Designing a minibinder against an Erwiniaceae nickase/helicase domain-containing protein

The target is a conjugal transfer nickase/helicase domain-containing protein from Erwiniaceae, possibly just one domain of it: MLPESAPAGEESISEVSRQESGKPEITDGEGFLQWLRQSVTDGTLSVNERDSVLHILARFIFVASPDIFYKYLSSAGDDIQDKHQLQKSFEALSVHHSRNGKGLYHYHKYDEPDKSGRFIKVSGYMIETNLIFRKGSCPPDSIWLSPRS

The starting binder has 93 residues: QYYLGISVEEAKKEIKKLGVGAGAARLEFLLRYKYIKEGMPKAEAYLKAHRLINEALSELDEEGYDVPDDYFSRDPNNPVFKKEEEKLKKELQ

Predicted structure:
């Protein structure tokens, strides 16, 4: 039978290298989640401010949609047209809480900290705070959002 | 002539003329178009326009208009916004 030739071994190495070295390490959704963690850690994204897209609600962080995806695409230099695919890739990670098959939650965001007067409706994903914050670093609850029942 | 810097009250009036979905999509597109023309970065323009429209929709909802919750998120599965944006793009070529 034919001896195992160096060309066959070389082709095998080439195939493995091409499959591994030519691909991104992570999916678009995974890259978004890493960016979110980094942005919170380095202060690029504010949390619990009136205009923040991130708000602590008990043991969850509310991540405003579509707002957060626009911020990510801008930071990554990606085209805004990729927003739908990015959002779907994030949802495929299944790290967001769902209720009856629905992953988006709706809250009132108030202009005043006593939650009186004008508000807007905001929508977003609920992610456990331990996916974003290190032990002992999670801020208290947002004063701007009314918890949704 | 109208351009941008419209109030929430003006936005509500415009939205009501075409119906909540179509009016919101049209006005949001025109606002971000103007912001971009004025030099605002694209993602920032999208955010700013989105916020104004959500303020207007929130007030209309409170007044009893039918504003489905997924209008506030621009859920990718809501065809209303996709259809209206495509129509508007053709109108503004």
């Amino acid at each position: 039978m034919l001896p195992e030739s160096a060309p066959a071994g070389e082709e095998s190495i080439s195939e493995v290298s091409r499959q591994e070295s030519g691909k991104p390490e992570i999916t678009d959704g995974e890259g978004f989640l890493q960016w979110l963690r980094q942005s919170v850690t380095d202060g690029t994204l504010s949390v619990n401010e009136r205009d923040s897209v991130l708000h602590i609600l008990a043991r969850f962080i509310f991540v405003a949609s579509p707002d957060i995806f626009y911020k990510y695409l801008s930071s990554a230099g990606d085209d805004i047209q990729d927003k739908h695919q990015l959002q779907k890739s994030f949802e495929a990670l299944s790290v967001h809480h769902s209720r009856n098959g629905k992953g988006l939650y709706h809250y009132h965001k108030y202009d005043e900290p006593d939650k009186s007067g004008r508000f807007i409706k905001v929508s977003g994903y609920m992610i456990e705070t331990n996916l974003i914050f290190r032990k002992g670093s999670c801020p208290p609850d947002s004063i701007w959002l009314s918890p949704r029942s | 002539q109208y351009y941008l810097g419209i109030s929430v009250e003006e936005a509500k009036k415009e939205i009501k003329k075409l119906g909540v979905g179509a009016g919101a999509a049209r006005l949001e597109f025109l606002l971000r178009y103007k912001y971009i023309k004025e030099g605002m970065p694209k993602a920032e323009a999208y955010l700013k326009a989105h916020r104004l429209i959500n303020e207007a929709l929130s007030e209309l909802d409170e007044e009893g208009y039918d504003v489905p919750d997924d209008y506030f998120s621009r859920d990718p599965n809501n065809p209303v916004f996709k259809k209206e944006e495509e129509k508007l793009k053709k109108e503004l070529q």

On the target, the site combines a helical surface, including Pro66, Asp67, Tyr70, Lys71, Ile80, Gln87 and Lys88, with strands carrying His106 and Phe119 to Lys121. The binder lays its third helix across both regions, while its fourth helix and the following loop add further contacts. All structures and binding effects here are computed, and none is measured. Each candidate is built on and compared with the baseline, the best design so far.

1. In the Ser58→Phe + Phe72→Ile variant, the predicted interaction with the target is weakened. The binder's Ser58 lies against target Ile120 and hydrogen-bonds to the backbone of Lys121, whose side chain meets binder Phe72. The new residues instead reach target His106, Ser123 and Leu104, and the pose shifts. Losing the hold on the strand may outweigh these new contacts.

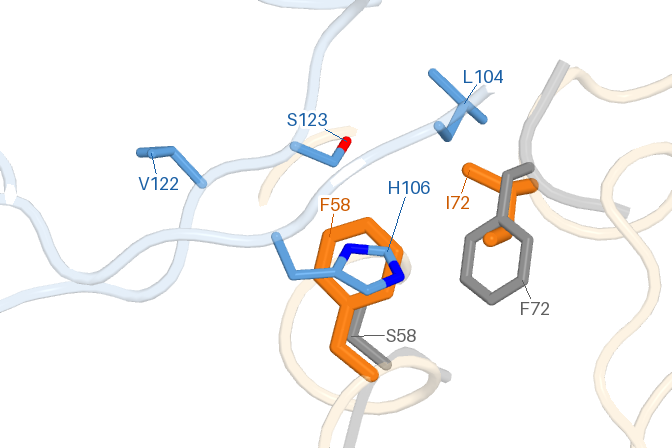
Ser58→Phe + Phe72→Ile near target Leu104, His106 and Ser123, with the old binder laid onto the new pose, old side chains gray, new ones orange and target residues blue. Only one of the repeated predictions is pictured each time, with dashes for its possible hydrogen bonds; the text follows the consensus of the predictions, so the two can differ.

2. Consider Leu47→Arg + Arg74→Gln, which tends to worsen predicted binding. In the third helix, Leu47 nestles against target Asp67, Tyr70 and Lys71. Arginine forms a salt bridge with Asp67 but brings positive charge close to Lys71, probably a poor exchange for leucine's fit. In the loop, Gln74 keeps the contact with target Pro66 and adds a hydrogen bond to Tyr70.

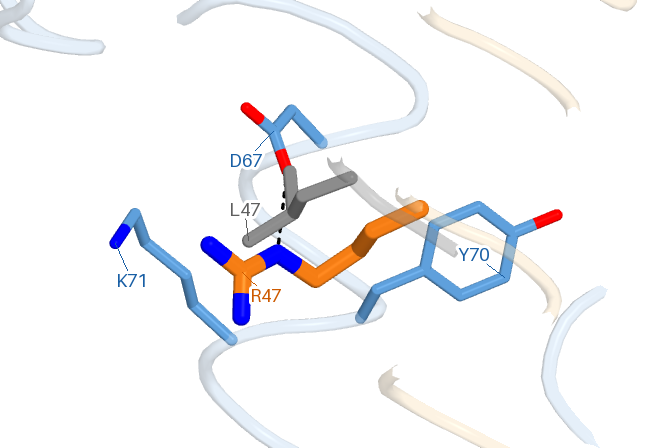
Leu47→Arg beside target Asp67, Tyr70 and Lys71.

3. In the Ala22→Val + His50→Tyr variant, the bond with the target is predicted to be far stronger than in the baseline. Position 22, in the second helix, has no lasting target contact. Tyr50, like histidine, rests on target Pro66, and its larger ring may cover the proline better, although the two replacements cannot be separated. Binder Asn54 also gains a hydrogen bond to the backbone of target Lys121, and Ser73 meets target Leu104. This candidate becomes the baseline.

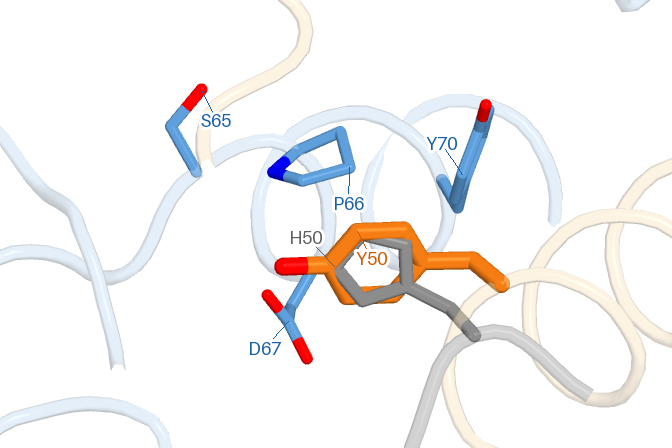
His50→Tyr beside target Ser65, Pro66, Asp67 and Tyr70.

4. With Leu47→Phe + Pro76→Asn, the modelled interaction is greatly weakened. Phe47 keeps leucine's partners and adds target Val53. In the binder's loop, Pro76 sits against target Gln87 and Lys88, whereas asparagine touches His84 and Lys88. The ring may be too bulky, or the loop may need proline's rigidity.

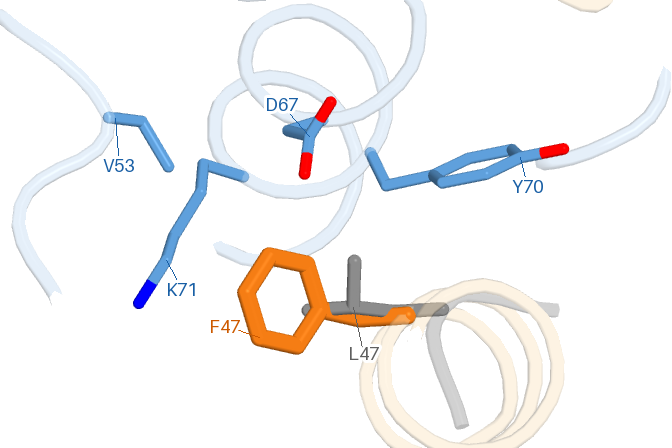
Leu47→Phe beside target Val53, Asp67, Tyr70 and Lys71.

5. Consider Tyr46→Leu + Asn77→Trp, which is expected to make binding much worse. Leu46 touches the same target residues as tyrosine, Tyr70 and Ile80, while Trp77 leans on target Lys88, which asparagine only grazes. The contacts do not explain the drop, though leucine may fill the space less fully than an aromatic ring.

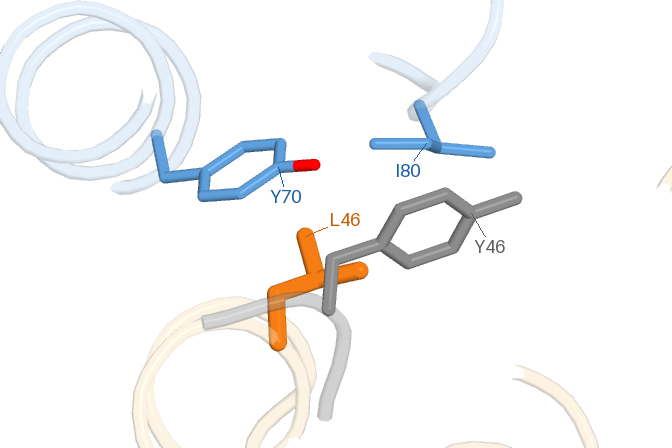
Tyr46→Leu beside target Tyr70 and Ile80.

6. In the Asp70→Glu + Glu91→Arg variant, the computed bond with the target is stronger than in the baseline. These binder positions, in the fourth and fifth helices, have no steady target contact before or after. The loop between them loses backbone hydrogen bonds around Ser73 and Arg74, while binder Asn77 gains a hydrogen bond to the target's own Glu91 and Asp75 approaches that like charge. The benefit is presumably indirect. Both replacements join the baseline.

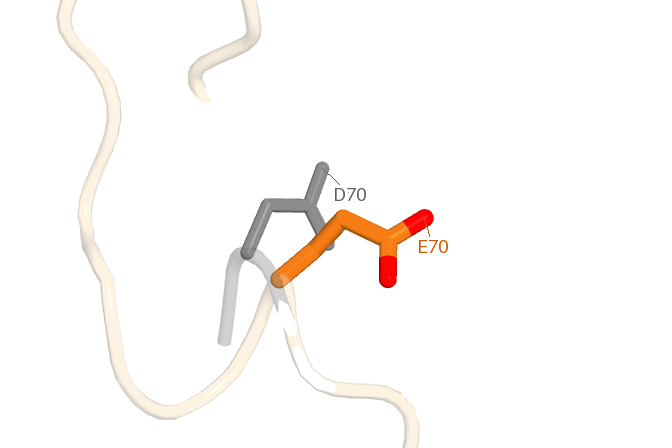
Asp70→Glu, with no target residue close enough to be drawn.

7. In the Glu55→Ala + Glu62→Asp variant, the predicted interaction is roughly preserved. Alanine gives up Glu55's salt bridge to target Arg118 and only brushes Ile120, while Asp62 maintains the contact with target Phe119. That salt bridge appears dispensable, perhaps because water competes well for such charges. The baseline stays.

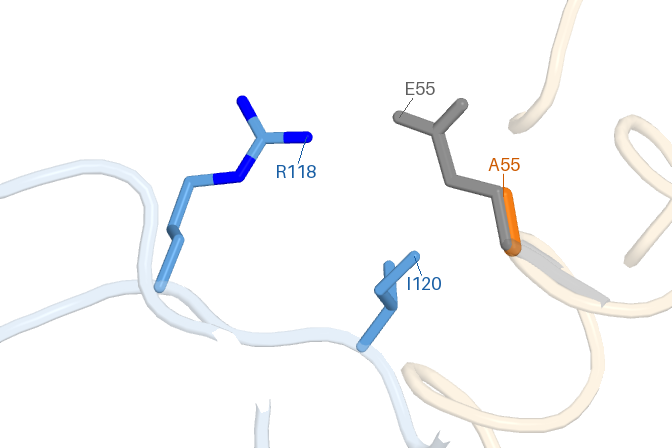
Glu55→Ala beside target Arg118 and Ile120.

8. Consider Tyr46→Leu + Pro76→Lys, which sharply worsens predicted binding. Leu46 again reaches target Tyr70 and Ile80, but Lys76 finds no steady partner, and binder Asn77 loses its hydrogen bond to target Glu91. A second large drop with Leu46 suggests that tyrosine matters, although the loop's lost contacts could also be responsible.

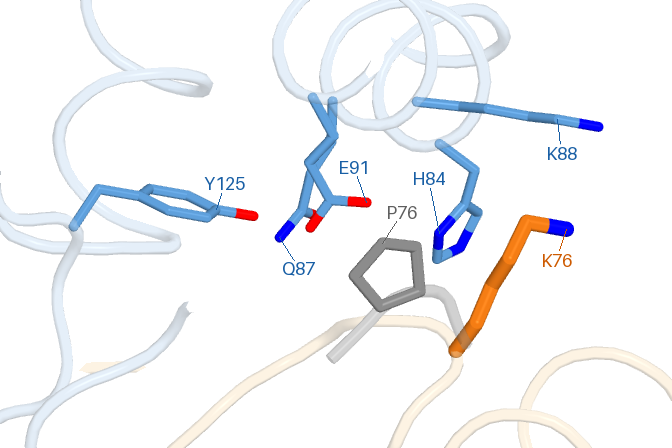
Pro76→Lys near target His84, Gln87, Lys88 and Glu91.

9. In the Tyr50→Phe + Glu59→Ser variant, the modelled bond is about as strong as in the baseline. Phenylalanine covers target Pro66 and Asp67 as tyrosine now does, suggesting that the ring matters more than the hydroxyl. Ser59 gives up another salt bridge to target Arg118 at little apparent cost. Neither replacement is kept.

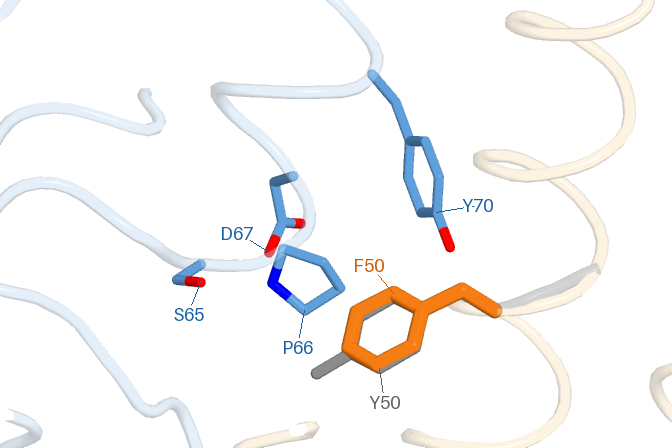
Tyr50→Phe beside target Pro66, Asp67 and Tyr70.

10. With Arg51→Phe + Asn54→Trp, the computed interaction is severely weakened. In the baseline, binder Arg51 pairs with target Asp67, despite lying near Lys71, and Asn54 hydrogen-bonds to the backbone of target Lys121. The candidate cannot be placed reliably, so its contacts are unknown. Two bulky rings plausibly disrupt these polar links from the middle of the third helix.

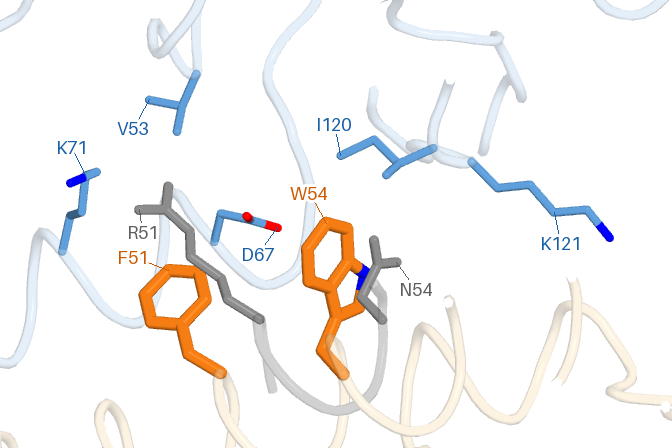
Arg51→Phe + Asn54→Trp with target Asp67, Lys71, Ile120 and Lys121.

11. Consider Leu47→Lys + Phe72→Met, which is predicted to make binding far worse. No dependable pose emerges. Lysine would put positive charge near target Lys71, and methionine removes the ring that lies against target Lys121. With arginine and phenylalanine also appearing in poorer candidates, position 47 seems to prefer leucine's shape and neutrality.

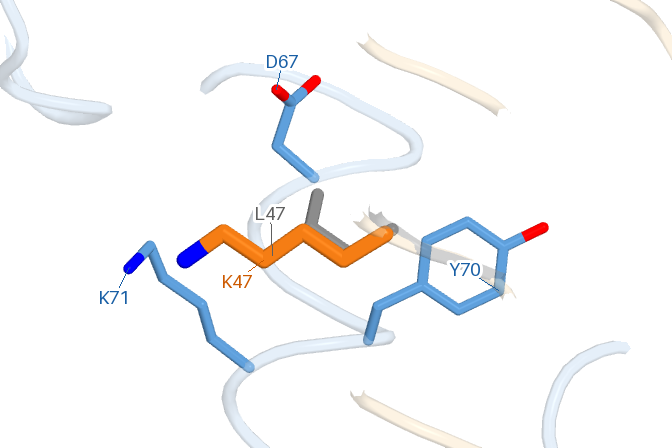
Leu47→Lys, laid onto the earlier design's pose, near target Asp67, Tyr70 and Lys71.

12. In the Ser58→Asp + Pro76→Asp variant, the expected bond is far weaker than in the baseline. Asp58 retains serine's contact with target Ile120 and its hydrogen bond to the Lys121 backbone, and Asp76 forms a salt bridge with target Lys88. However, binder Glu62 loses target Phe119, and Asp75 loses Leu104. The new charges may cost more in packing than the salt bridge returns.

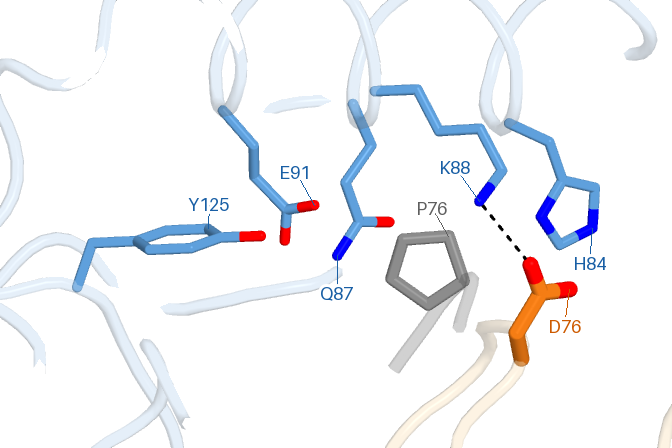
Pro76→Asp near target His84, Gln87, Lys88 and Glu91.

13. In the Ser73→Gln + Pro76→His variant, the predicted interaction is weakened. At the end of the fourth helix, Gln73 trades serine's contact with target Leu104 for a hydrogen bond to His106, which binder Asp69 no longer touches. His76 only skims target Gln87. The loop makes some new contacts, but these apparently do not make up for the old arrangement.

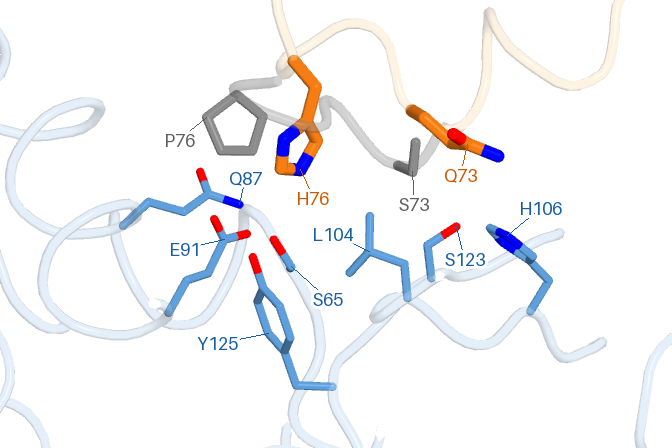
Ser73→Gln + Pro76→His near target Gln87, Leu104 and His106.

14. Consider Glu55→Asp + Ser73→Asn, which greatly worsens modelled binding. The shorter Asp55 scarcely reaches target Arg118 and Ile120. Asn73 stays on target Leu104, but binder Asp69 again loses His106. Since alanine is tolerated at 55, the missing salt bridge is an unlikely sole cause. A larger residue at 73 may crowd its neighbours, or aspartate may unsettle the third helix.

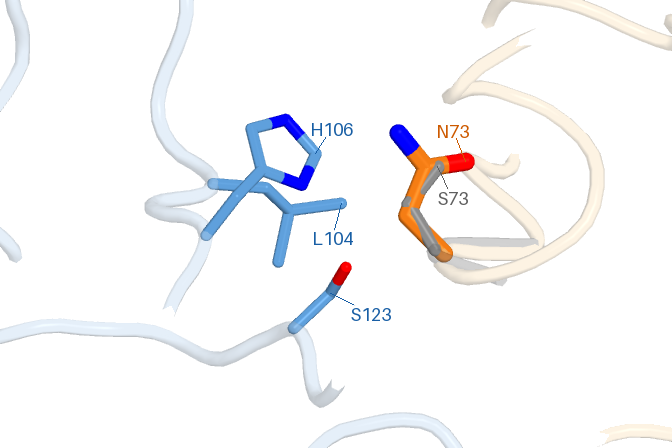
Ser73→Asn beside target Leu104, His106 and Ser123.

15. In the Asn54→Phe + Asp69→Gln variant, the computed bond is far weaker than in the baseline. The pose is too uncertain to read contacts from. Phenylalanine cannot reproduce Asn54's hydrogen bond to the target's Lys121 backbone, and glutamine lacks the charge with which Asp69, lying against target His106, pairs with Arg148. Either loss could contribute.

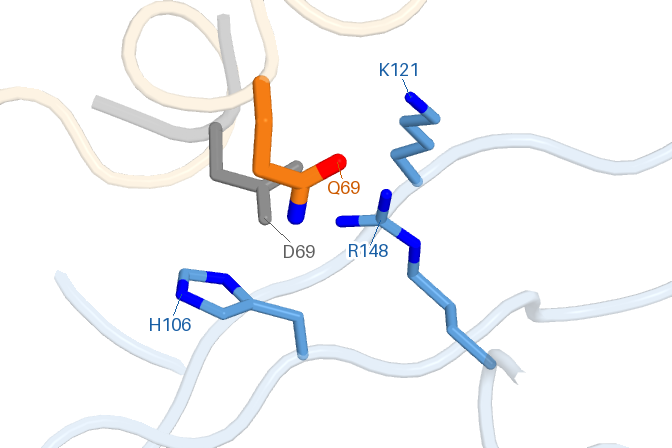
Asp69→Gln, laid onto the earlier design's pose, near target His106, Lys121 and Arg148.

16. With Asp69→Leu + Pro76→Leu, the predicted interaction is weakened. Leu69 touches target His106 and Arg148 but forms no salt bridge. Leu76 keeps proline's partners and adds target His84, yet binder Asn77 loses its hydrogen bond to target Glu91. Hydrophobic contact seems an incomplete substitute for these polar links.

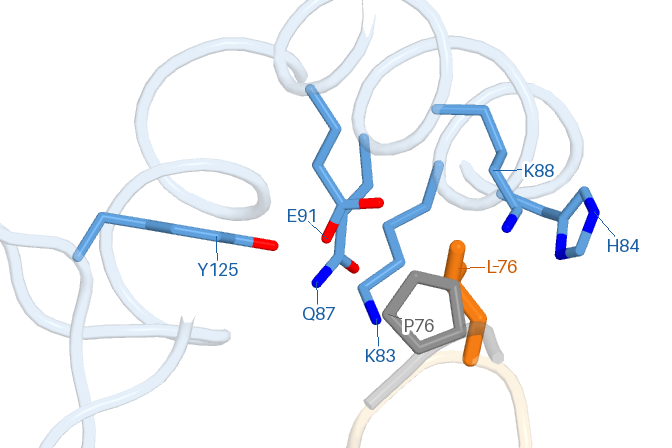
Pro76→Leu near target His84, Gln87, Lys88 and Glu91.

17. Consider Tyr50→Arg + Glu55→Met, which is expected to make binding much worse. Arg50 still meets target Pro66 but no longer Asp67, and neighbouring Arg51 loses its salt bridge to that aspartate. Met55 keeps target Ile120 and drops Arg118. Given the tolerance for alanine at 55, losing the ring at 50 is the likelier cause.

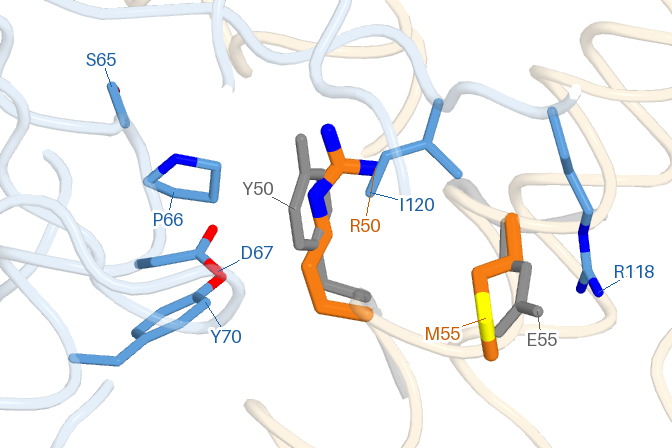
Tyr50→Arg + Glu55→Met near target Pro66, Asp67, Arg118 and Ile120.

18. In the Val67→Gly + Arg74→Lys variant, the modelled bond is far weaker than in the baseline. No trustworthy pose results. Binder Val67, in the loop before the fourth helix, only grazes target Lys121, and Arg74 rests on target Pro66. These modest contacts do not readily explain the loss, though glycine might loosen the loop that positions the helix.

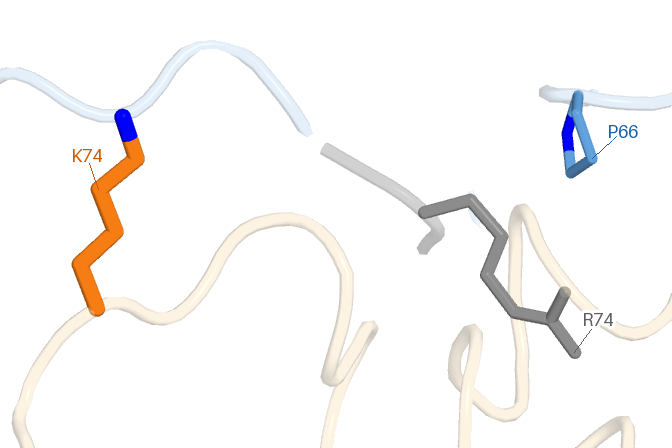
Arg74→Lys, laid onto the earlier design's pose, near target Pro66.

The best design overall is candidate 6, carrying Ala22→Val + His50→Tyr + Asp70→Glu + Glu91→Arg. It has a confidently modelled interface and is predicted to bind far better than the start.

Its sequence is: QYYLGISVEEAKKEIKKLGVGVGAARLEFLLRYKYIKEGMPKAEAYLKAYRLINEALSELDEEGYDVPDEYFSRDPNNPVFKKEEEKLKKRLQ

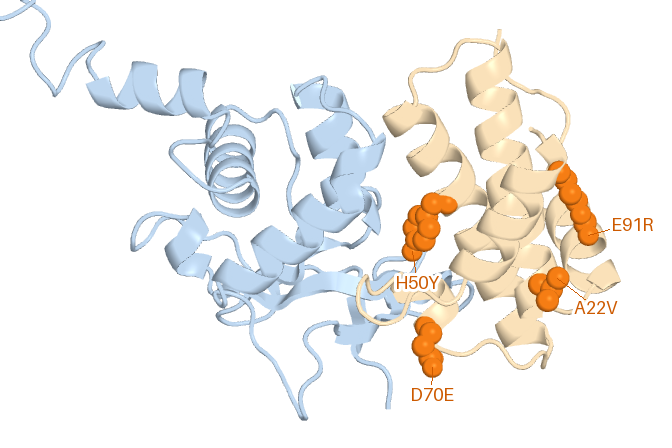
The whole final complex, with the target pale blue, the binder pale orange and side chains that differ from the start as orange spheres.

Because replacements come in pairs, what this target wants at each position remains an inference. Against its helical surface, the predictions favor tyrosine at binder position 46 on target Tyr70 and Ile80, leucine at 47 beside Tyr70 and Lys71, and tyrosine or phenylalanine at 50 over Pro66. Binder Arg51 supplies a partner for target Asp67.

Along the target's strands, they favor small polar residues, binder Asn54 and Ser58, bonded to the Lys121 backbone, with Phe72 against that lysine. Binder Asp69 suits target His106 and Arg148, and a compact Ser73 suits Leu104. In the loop, they favor Pro76 against target Gln87 and Lys88, since every candidate replacing it fares worse. Either salt bridge to target Arg118 appears optional.

The predictions argue against positive charge at binder positions 47 and 50, bulky rings at 47, 51, 54 and 58, a larger residue at 73, and giving up close packing for an extra salt bridge.